A binder for this site on the translation machinery-associated protein 16 homolog from Endopterygota had to cover exposed isoleucine and leucine side chains while accommodating the lysines, arginines and acidic residues around them. All structures and outcomes described here were model predictions, not experimental findings.

Target sequence: MPNLKKNMEKLKHPNSRKTMSLSKKMKRCEKRDQSKIGTHIKQNLIGEKIMWFKERLPEECTVLNKEQTLQLIETYLSRFDEELEQIALKNSVGQRKNRQHASREDIINITKKREHEEFETCGLEMPDLMDQHQMQVLKSWNGELRFLQHFKLKRIARKHLI

Starting binder, a helical miniprotein of 87 residues: GGEEEEINRKIREFFQEVYDIINEGPDGEEEAERYARRMLKEDEDAYDIIFYVYLYVMMKLDEYIDGGDEEAFEELMELMEYFLENN

Predicted complex (target, then binder):
Amino acid sequence: MPNLKKNMEKLKHPNSRKTMSLSKKMKRCEKRDQSKIGTHIKQNLIGEKIMWFKERLPEECTVLNKEQTLQLIETYLSRFDEELEQIALKNSVGQRKNRQHASREDIINITKKREHEEFETCGLEMPDLMDQHQMQVLKSWNGELRFLQHFKLKRIARKHLI
Amino acid sequence: GGEEEEINRKIREFFQEVYDIINEGPDGEEEAERYARRMLKEDEDAYDIIFYVYLYVMMKLDEYIDGGDEEAFEELMELMEYFLENN
């Protein structure tokens, strides 16, 4: 057991989700969850969203208020806008008839449409940044999908924040 | 229930077609990406889980084709092969 403690201290050095790739995390659970592959894919995507919020929390916050939460969500929803501008610029300079990055552009636009619709209606599924306990869960989360069950995710809509 | 069986059947059919397209020719990855993109656009009312499966495959192929991310492609192939071997 002494080597395990020493290895855990080295893992503390990287304070990021890069401790283990998502592919390796899926392999560790693979035998048990084959009939639920879609659930694992969804959990992977939800995990990336949760990490995005974790990485952008103010350093000394205990909770966010409604205005802070709304601003952070709006930042999240617009996270692809710069990339879309770069894609549009590359296509206009190249004068190409077949658009480059068509797949990436479609991925972004479909994702943005779905997320905006959710935020305006049933709510965006995310951690409750206004709940102290859930914020403590978020701050302590190491990025491993097996611990997603510690979150009590909520559907947070714009109407709940204004 | 019947909903889970339908979801698994659609995932199996989708993965099998993607896998077959990838392995059929020299432009297989690009053809598979076009197939996944078509499914994502045409199956707008798919169950949420199926939508995420379509999106995942499209994203991994795009990362490989446009970005040269061989790890993304390896992850995708391993996941599809594992699912198809056990279902």
């Amino acid at each position: 057991m002494p080597n395990l403690k020493k290895n855990m201290e080295k893992l503390k050095h990287p304070n990021s989700r890069k401790t283990m790739s998502l592919s390796k995390k899926m392999k560790r659970c693979e035998k048990r969850d084959q009939s639920k592959i879609g659930t694992h894919i969804k959990q992977n995507l939800i995990g990336e969203k949760i990490m995005w919020f974790k990485e952008r929390l103010p350093e000394e916050c205990t909770v966010l208020n409604k205005e802070q939460t709304l601003q952070l969500i709006e930042t999240y929803l617009s996270r692809f806008d710069e990339e879309l501008e770069q894609i549009a610029l590359k296509n206009s300079v190249g004068q190409r008839k077949n658009r480059q990055h068509a797949s990436r552009e479609d991925i972004i636009n479909i994702t943005k449409k779905r997320e905006h619709e959710e935020f305006e209606t049933c709510g965006l599924e995310m951690p409750d940044l206004m709940d102290q306990h859930q914020m403590q869960v978020l701050k302590s989360w190491n990025g491993e999908l097996r611990f997603l069950q510690h979150f009590k995710l909520k559907r947070i809509a714009r109407k709940h924040l204004i | 229930g019947g909903e889970e069986e339908e979801i698994n059947r659609k995932i199996r059919e989708f993965f099998q077609e993607v896998y077959d397209i990838i392995n059929e020719g020299p432009d297989g990855e690009e053809e598979a990406e076009r197939y996944a993109r078509r499914m994502l656009k045409e199956d707008e009312d798919a169950y949420d889980i199926i939508f995420y499966v379509y999106l995942y495959v499209m994203m991994k192929l795009d990362e490989y084709i446009d970005g040269g991310d061989e790890e993304a492609f390896e992850e995708l192939m391993e996941l599809m092969e594992y699912f198809l071997e056990n279902n």

Each mutant was built on, and compared with, the best design up to that point, called the parent.

Changing leucine 79 to valine, in binder helix 4, improved predicted binding. Leucine had touched only target Ile37, whereas valine also met Leu22, Ser23 and Met26. In the shifted pose, binder Tyr56 reached target Leu22 and binder Glu78 hydrogen-bonded to target Ser23. The shorter side chain may have let this largely nonpolar patch settle closer. The mutant became the parent.

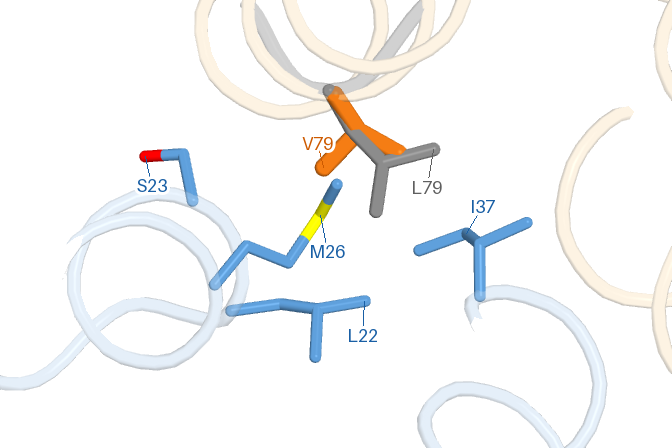
Leucine 79 to valine near target Leu22, Ser23, Met26 and Ile37, with the old binder overlaid on the new pose (old side chain gray, new orange, target residues blue). The close-ups each come from a single predicted structure, whose polar contacts are dashed; some don't hold up in repeat predictions, and the text doesn't count them.

With glutamate 75 changed to leucine in helix 4, the binder was predicted to fall far short of the parent. Glutamate had rested against target Leu22, so a nonpolar replacement might have seemed suitable, but the mutant could not be placed reliably and the cause remained unclear.

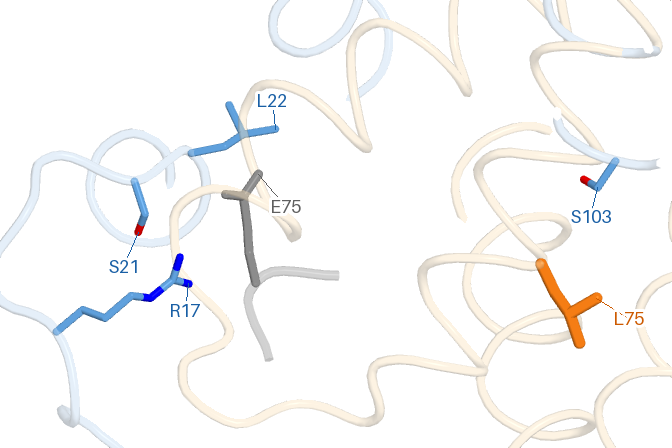
Glutamate 75 to leucine, overlaid on the parent's pose, with target Arg17, Ser21, Leu22 and Ser103.

The mutant combining aspartate 48 to histidine and tyrosine 56 to glutamate, both in helix 3, was predicted to associate far less readily. Asp48 had formed salt bridges with target Lys42 and Arg114, while Tyr56 had covered target Leu22 and Ile41. No dependable complex emerged. Removing an acid from basic partners and placing one against a hydrophobic surface were both plausible causes.

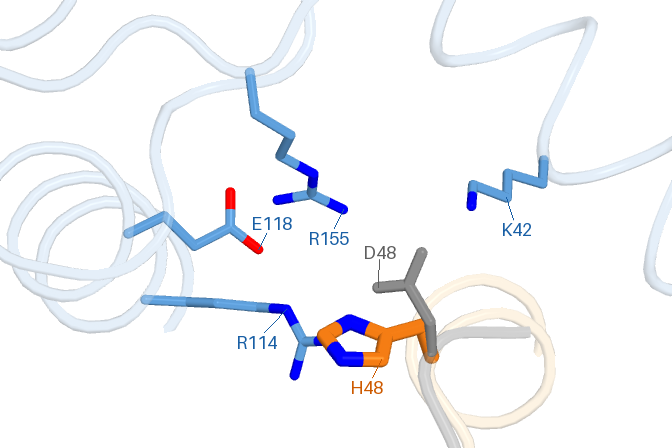
Aspartate 48 to histidine, overlaid on the parent's pose, with target Lys42, Arg114, Glu118 and Arg155.

Changing asparagine 23 to arginine in helix 1 gave a modelled complex about as tight as the parent's. The pose moved, but neither side chain engaged the target consistently.

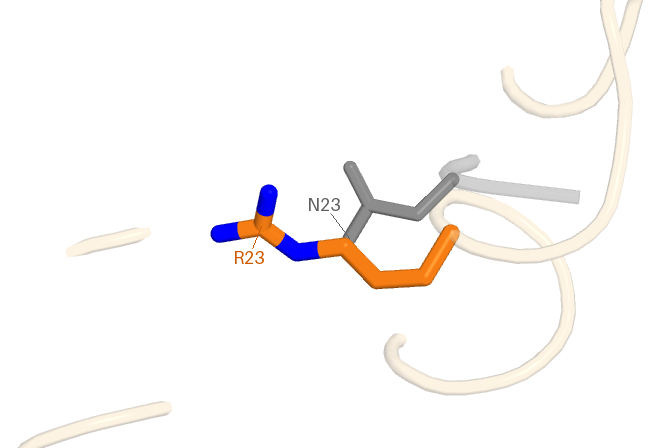
Asparagine 23 to arginine, with no target residue near enough to draw.

The joint effect of glutamate 29 to methionine (helix 2) and glutamate 74 to alanine (helix 4) on predicted binding was neutral. Neither position held a lasting contact before or after. Binder Tyr56 left target Leu22 and binder Glu78 lost its hydrogen bond to target Ser23, suggesting that these contacts were dispensable.

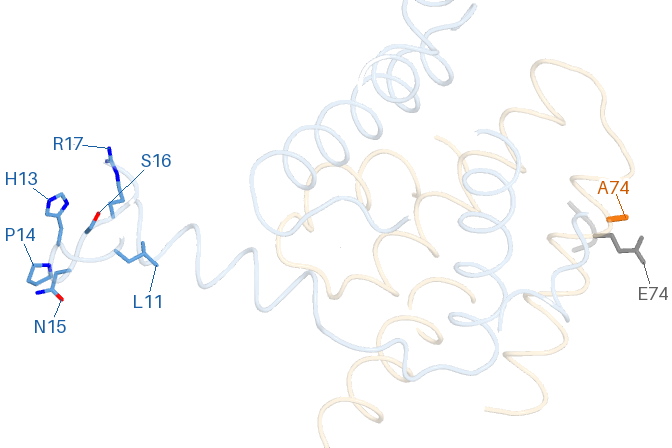
Glutamate 74 to alanine, with target Leu11 and His13 through Arg17.

With leucine 40 changed to tryptophan (helix 2) and glutamate 70 to phenylalanine (helix 4), the binder was predicted to underperform the parent by a wide margin. Tryptophan lay against target Ile110 as leucine had, and position 70 remained unengaged. The binder shifted, losing packing between its Glu33 and target Ser103, along with the Tyr56 and Glu78 contacts just described. The bulky indole may have crowded the interface, although the phenylalanine could also have contributed.

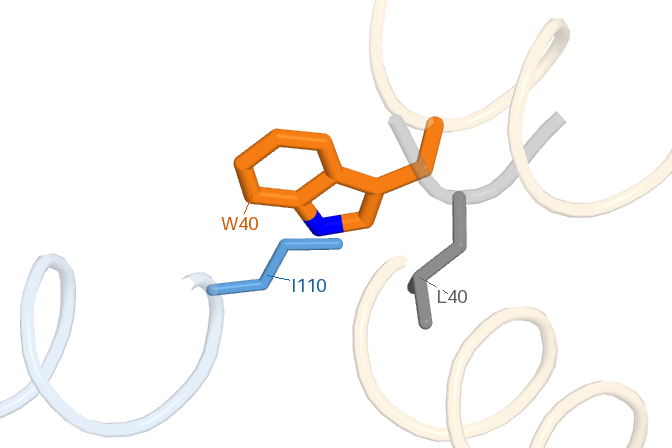
Leucine 40 to tryptophan, with target Ile110.

The mutant with aspartate 27 changed to glutamate was expected to associate as readily as the parent. This loop position kept its charge and had no stable target partner in either form.

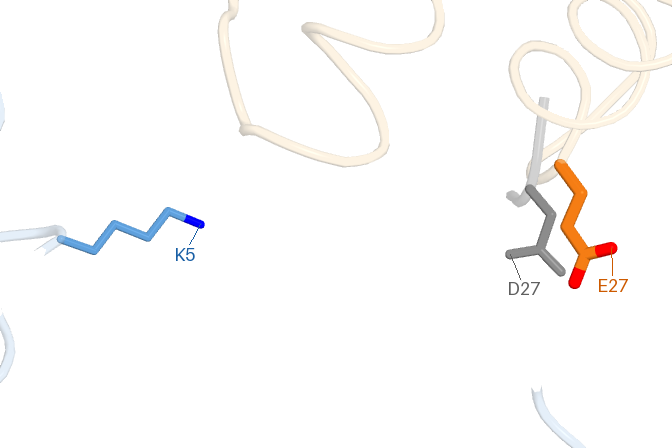
Aspartate 27 to glutamate, with target Lys5.

Changing glutamate 74 to asparagine left the modelled complex about equally tight. Despite a shift in pose, neither residue held on to the target, consistent with the earlier tolerance of alanine here.

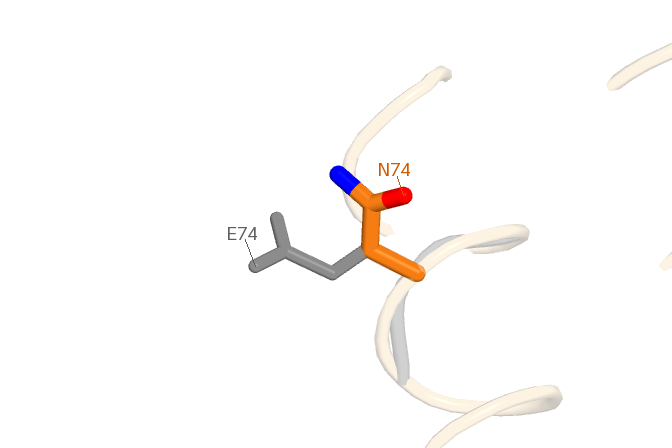
Glutamate 74 to asparagine, with the old binder overlaid on the new pose and no target residue within drawing range.

Together, alanine 72 to leucine and glutamate 78 to aspartate, both in helix 4, sharply reduced predicted binding. Ala72 had made no regular target contact, whereas Glu78 had hydrogen-bonded to target Ser23. The mutant's placement was uncertain. Because that bond had already been lost without penalty, its loss alone was an unlikely explanation; the larger residue at 72 might instead have disturbed the binder's own packing.

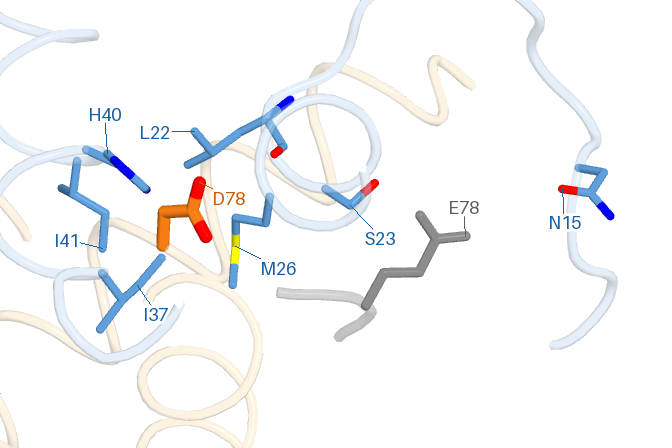
Glutamate 78 to aspartate, overlaid on the parent's pose, with target residues including Leu22, Ser23, Met26 and Ile37.

With tyrosine 52 changed to tryptophan and aspartate 62 to asparagine in helix 3, the binder appeared to match the parent in the predictions. Tryptophan retained the packing against target Lys42 and Leu45, and asparagine that against target Arg104 and Ile107. Binder Glu29 gained a salt bridge to target Lys12, while binder Lys41 left target Ile110. Either aromatic ring seemed adequate at 52, and the charge at 62 seemed unnecessary.

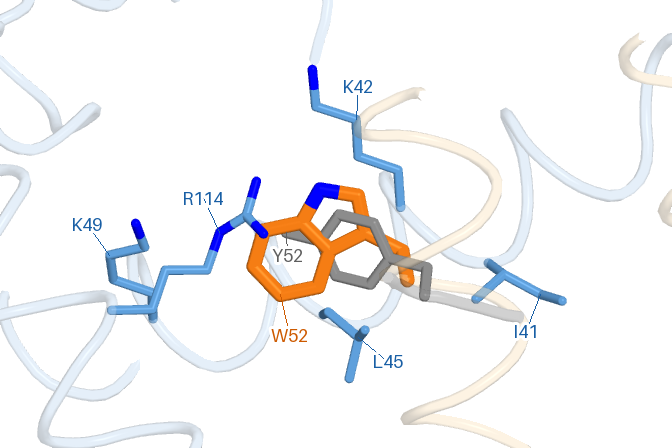
Tyrosine 52 to tryptophan, with target Ile41, Lys42, Leu45, Lys49 and Arg114.

The mutant with arginine 37 changed to proline in helix 2 was predicted to associate about as readily as the parent. Arginine had formed a salt bridge with target Asp106, which proline only grazed. The contacts did not explain why losing this ion pair and introducing a helix-disfavoring residue cost so little.

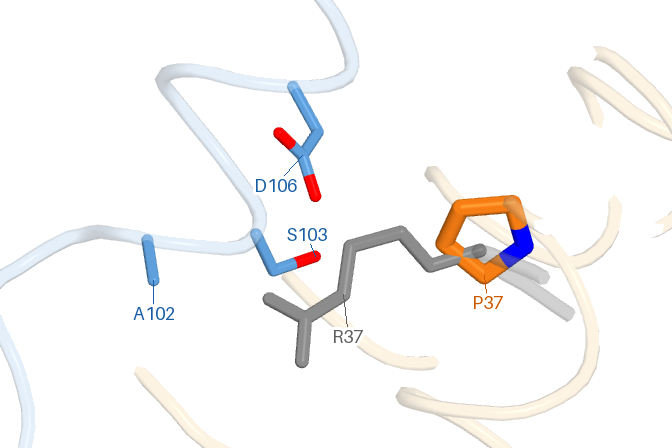
Arginine 37 to proline, with target Ala102, Ser103 and Asp106.

Combining glutamate 33 to leucine (helix 2) with alanine 46 to proline (the following loop) gave a tighter predicted complex. Leucine gave up glutamate's hydrogen bond to target Ser103 and only brushed that residue, while position 46 stayed out of contact. In the new pose, binder Asp62 hydrogen-bonded to target Ser103 and the Arg104 backbone, and binder Asn87 to the target Gln34 backbone. Proline may have stiffened the loop, but neither change was tested alone. Both were carried forward.

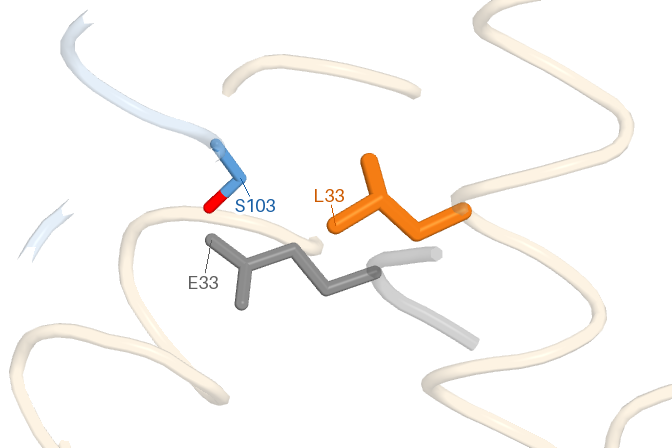
Glutamate 33 to leucine, with target Ser103.

The effect of leucine 40 to alanine with tyrosine 47 to proline was an improvement in predicted binding. Alanine still touched target Ile110, and proline, in the loop, lightly met target Arg114, which tyrosine had not engaged. The backbone of binder Pro46 now hydrogen-bonded to that arginine, and binder Arg37 replaced Asp62 as the partner of target Ser103. A smaller residue at 40 may have eased the approach, in keeping with the tryptophan result, though a more rigid loop was equally plausible. This mutant became the parent.

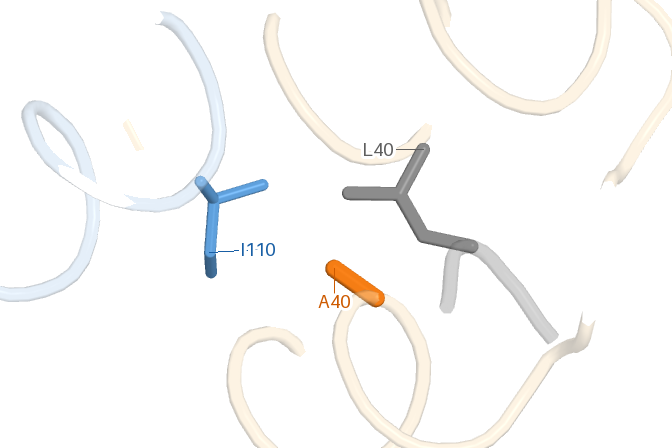
Leucine 40 to alanine, with target Ile110.

With aspartate 66 changed to glutamate (helix 3) and glutamate 78 to alanine, the binder was predicted to match the parent. Aspartate had skimmed target His101, whereas the longer glutamate hydrogen-bonded to the target Gln100 backbone, for no net gain. Glu78 no longer had a steady partner in this parent, so alanine removed little.

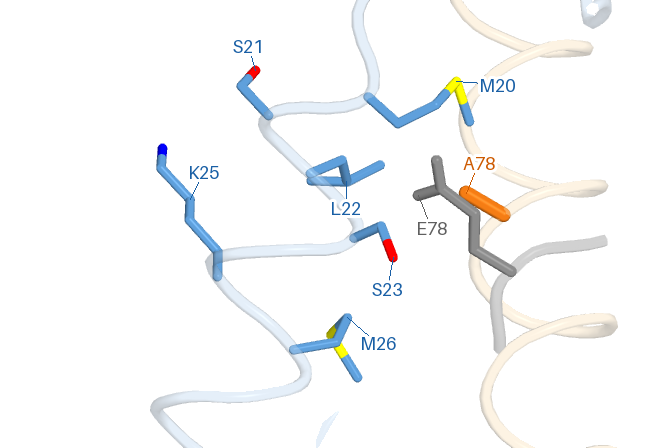
Glutamate 78 to alanine, with target Met20, Ser21, Leu22, Ser23, Lys25 and Met26.

The mutant carrying phenylalanine 51 to glutamine and aspartate 62 to tyrosine, both in helix 3, was predicted to associate less readily. Phenylalanine had spanned target Ile110 and Arg114; glutamine hydrogen-bonded to the arginine but left the isoleucine. Tyrosine kept aspartate's neighbors, target Arg104 and Ile107. Binder Ala40 and Lys41 also withdrew from Ile110, although binder Leu55 moved onto it, and the Pro46 hydrogen bond disappeared. Poorer nonpolar coverage was a likely cause, but extra bulk at 62 could not be excluded.

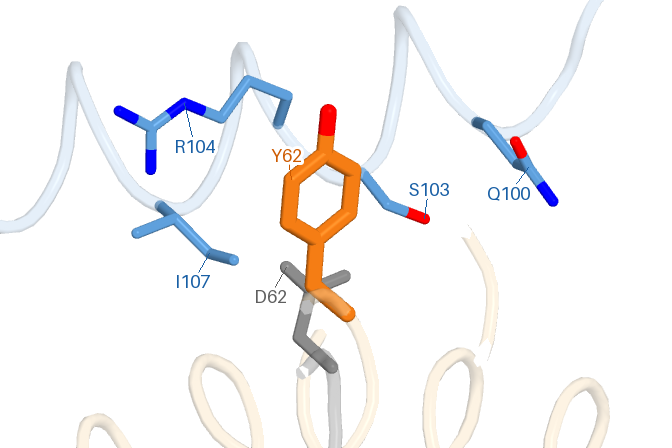
Aspartate 62 to tyrosine, with target Gln100, Ser103, Arg104 and Ile107.

Changing aspartate 48 to glutamate yielded a predicted complex as tight as the parent's. Aspartate had paired with target Lys42, Arg114 and Arg155. Glutamate lost the Arg114 bridge, kept the others and stayed near the like charges of target Glu118 and Glu125. Retaining an acid apparently sufficed.

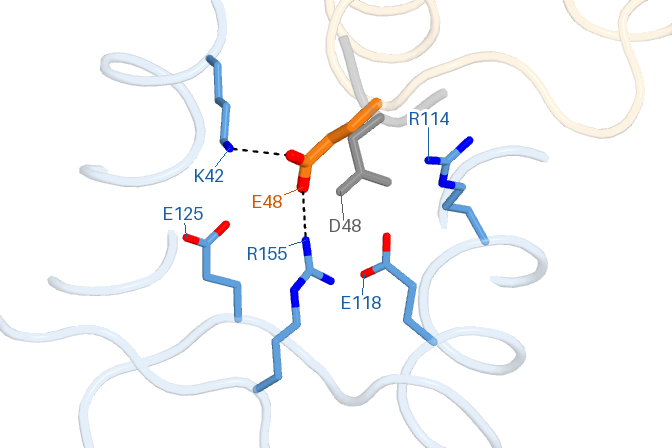
Aspartate 48 to glutamate, with target Lys42, Arg114, Glu118, Glu125 and Arg155.

The effect of aspartate 48 to glutamate together with methionine 59 to isoleucine (helix 3) was likewise predicted to be neutral. Glu48 behaved as before. Methionine had lain against target Leu45, whereas isoleucine met target Ile107, exchanging one hydrophobic partner for another.

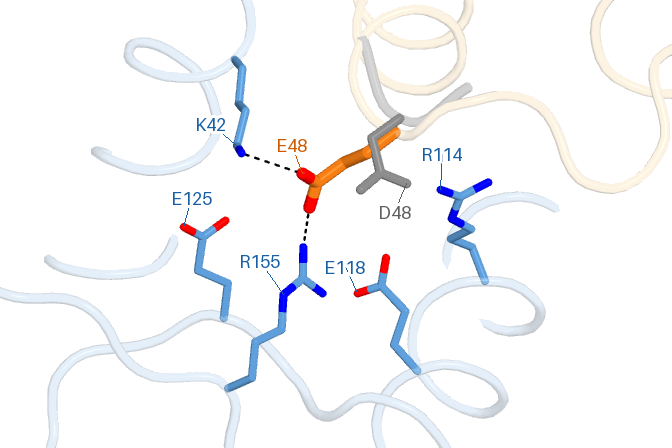
Aspartate 48 to glutamate in the double mutant, with target Lys42, Arg114, Glu118, Glu125 and Arg155.

The best design overall carried glutamate 33 to leucine, leucine 40 to alanine, alanine 46 to proline, tyrosine 47 to proline and leucine 79 to valine. It was predicted to bind far better than the starting binder, with a confidently modelled interface.

Final sequence: GGEEEEINRKIREFFQEVYDIINEGPDGEEEALRYARRMAKEDEDPPDIIFYVYLYVMMKLDEYIDGGDEEAFEELMEVMEYFLENN

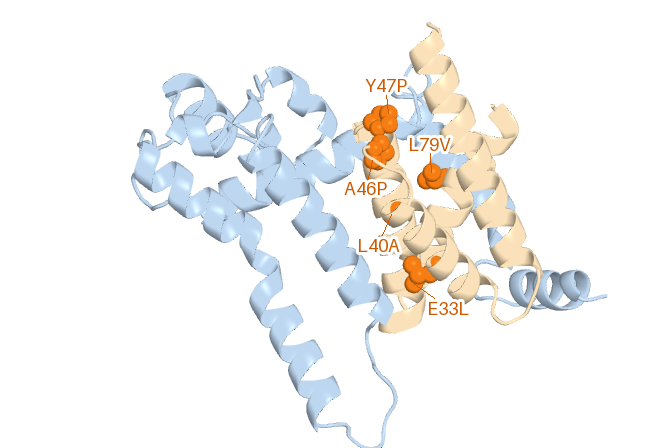
The whole final complex, with the target pale blue, the binder pale orange and side chains differing from the start as orange spheres.

The predictions favored a binder whose helix 3 supplied most of the nonpolar surface: Phe51 on target Ile110 and Arg114, an aromatic residue at 52 on target Lys42 and Leu45, Tyr56 on target Ile41, and hydrophobic residues at 58 and 59 against target Ile107, Ile110 and Leu45. An acid of either length at binder position 48 suited target Lys42 and Arg155. Beside binder Phe83, valine was preferred to leucine at 79, on target Ile37. Alanine at 40, leucine at 33 and prolines at 46 and 47 were favored, though only as paired changes. Binder Arg37 and Lys41 complemented target Asp106, but the arginine was replaceable in an earlier parent.

The predictions argued against leucine at binder position 75. With less certainty, because the changes came in pairs, they disfavored bulk at 40, 62 or 72, phenylalanine at 70, aspartate at 78, polar replacements for Phe51 or Tyr56, and loss of the acid at 48.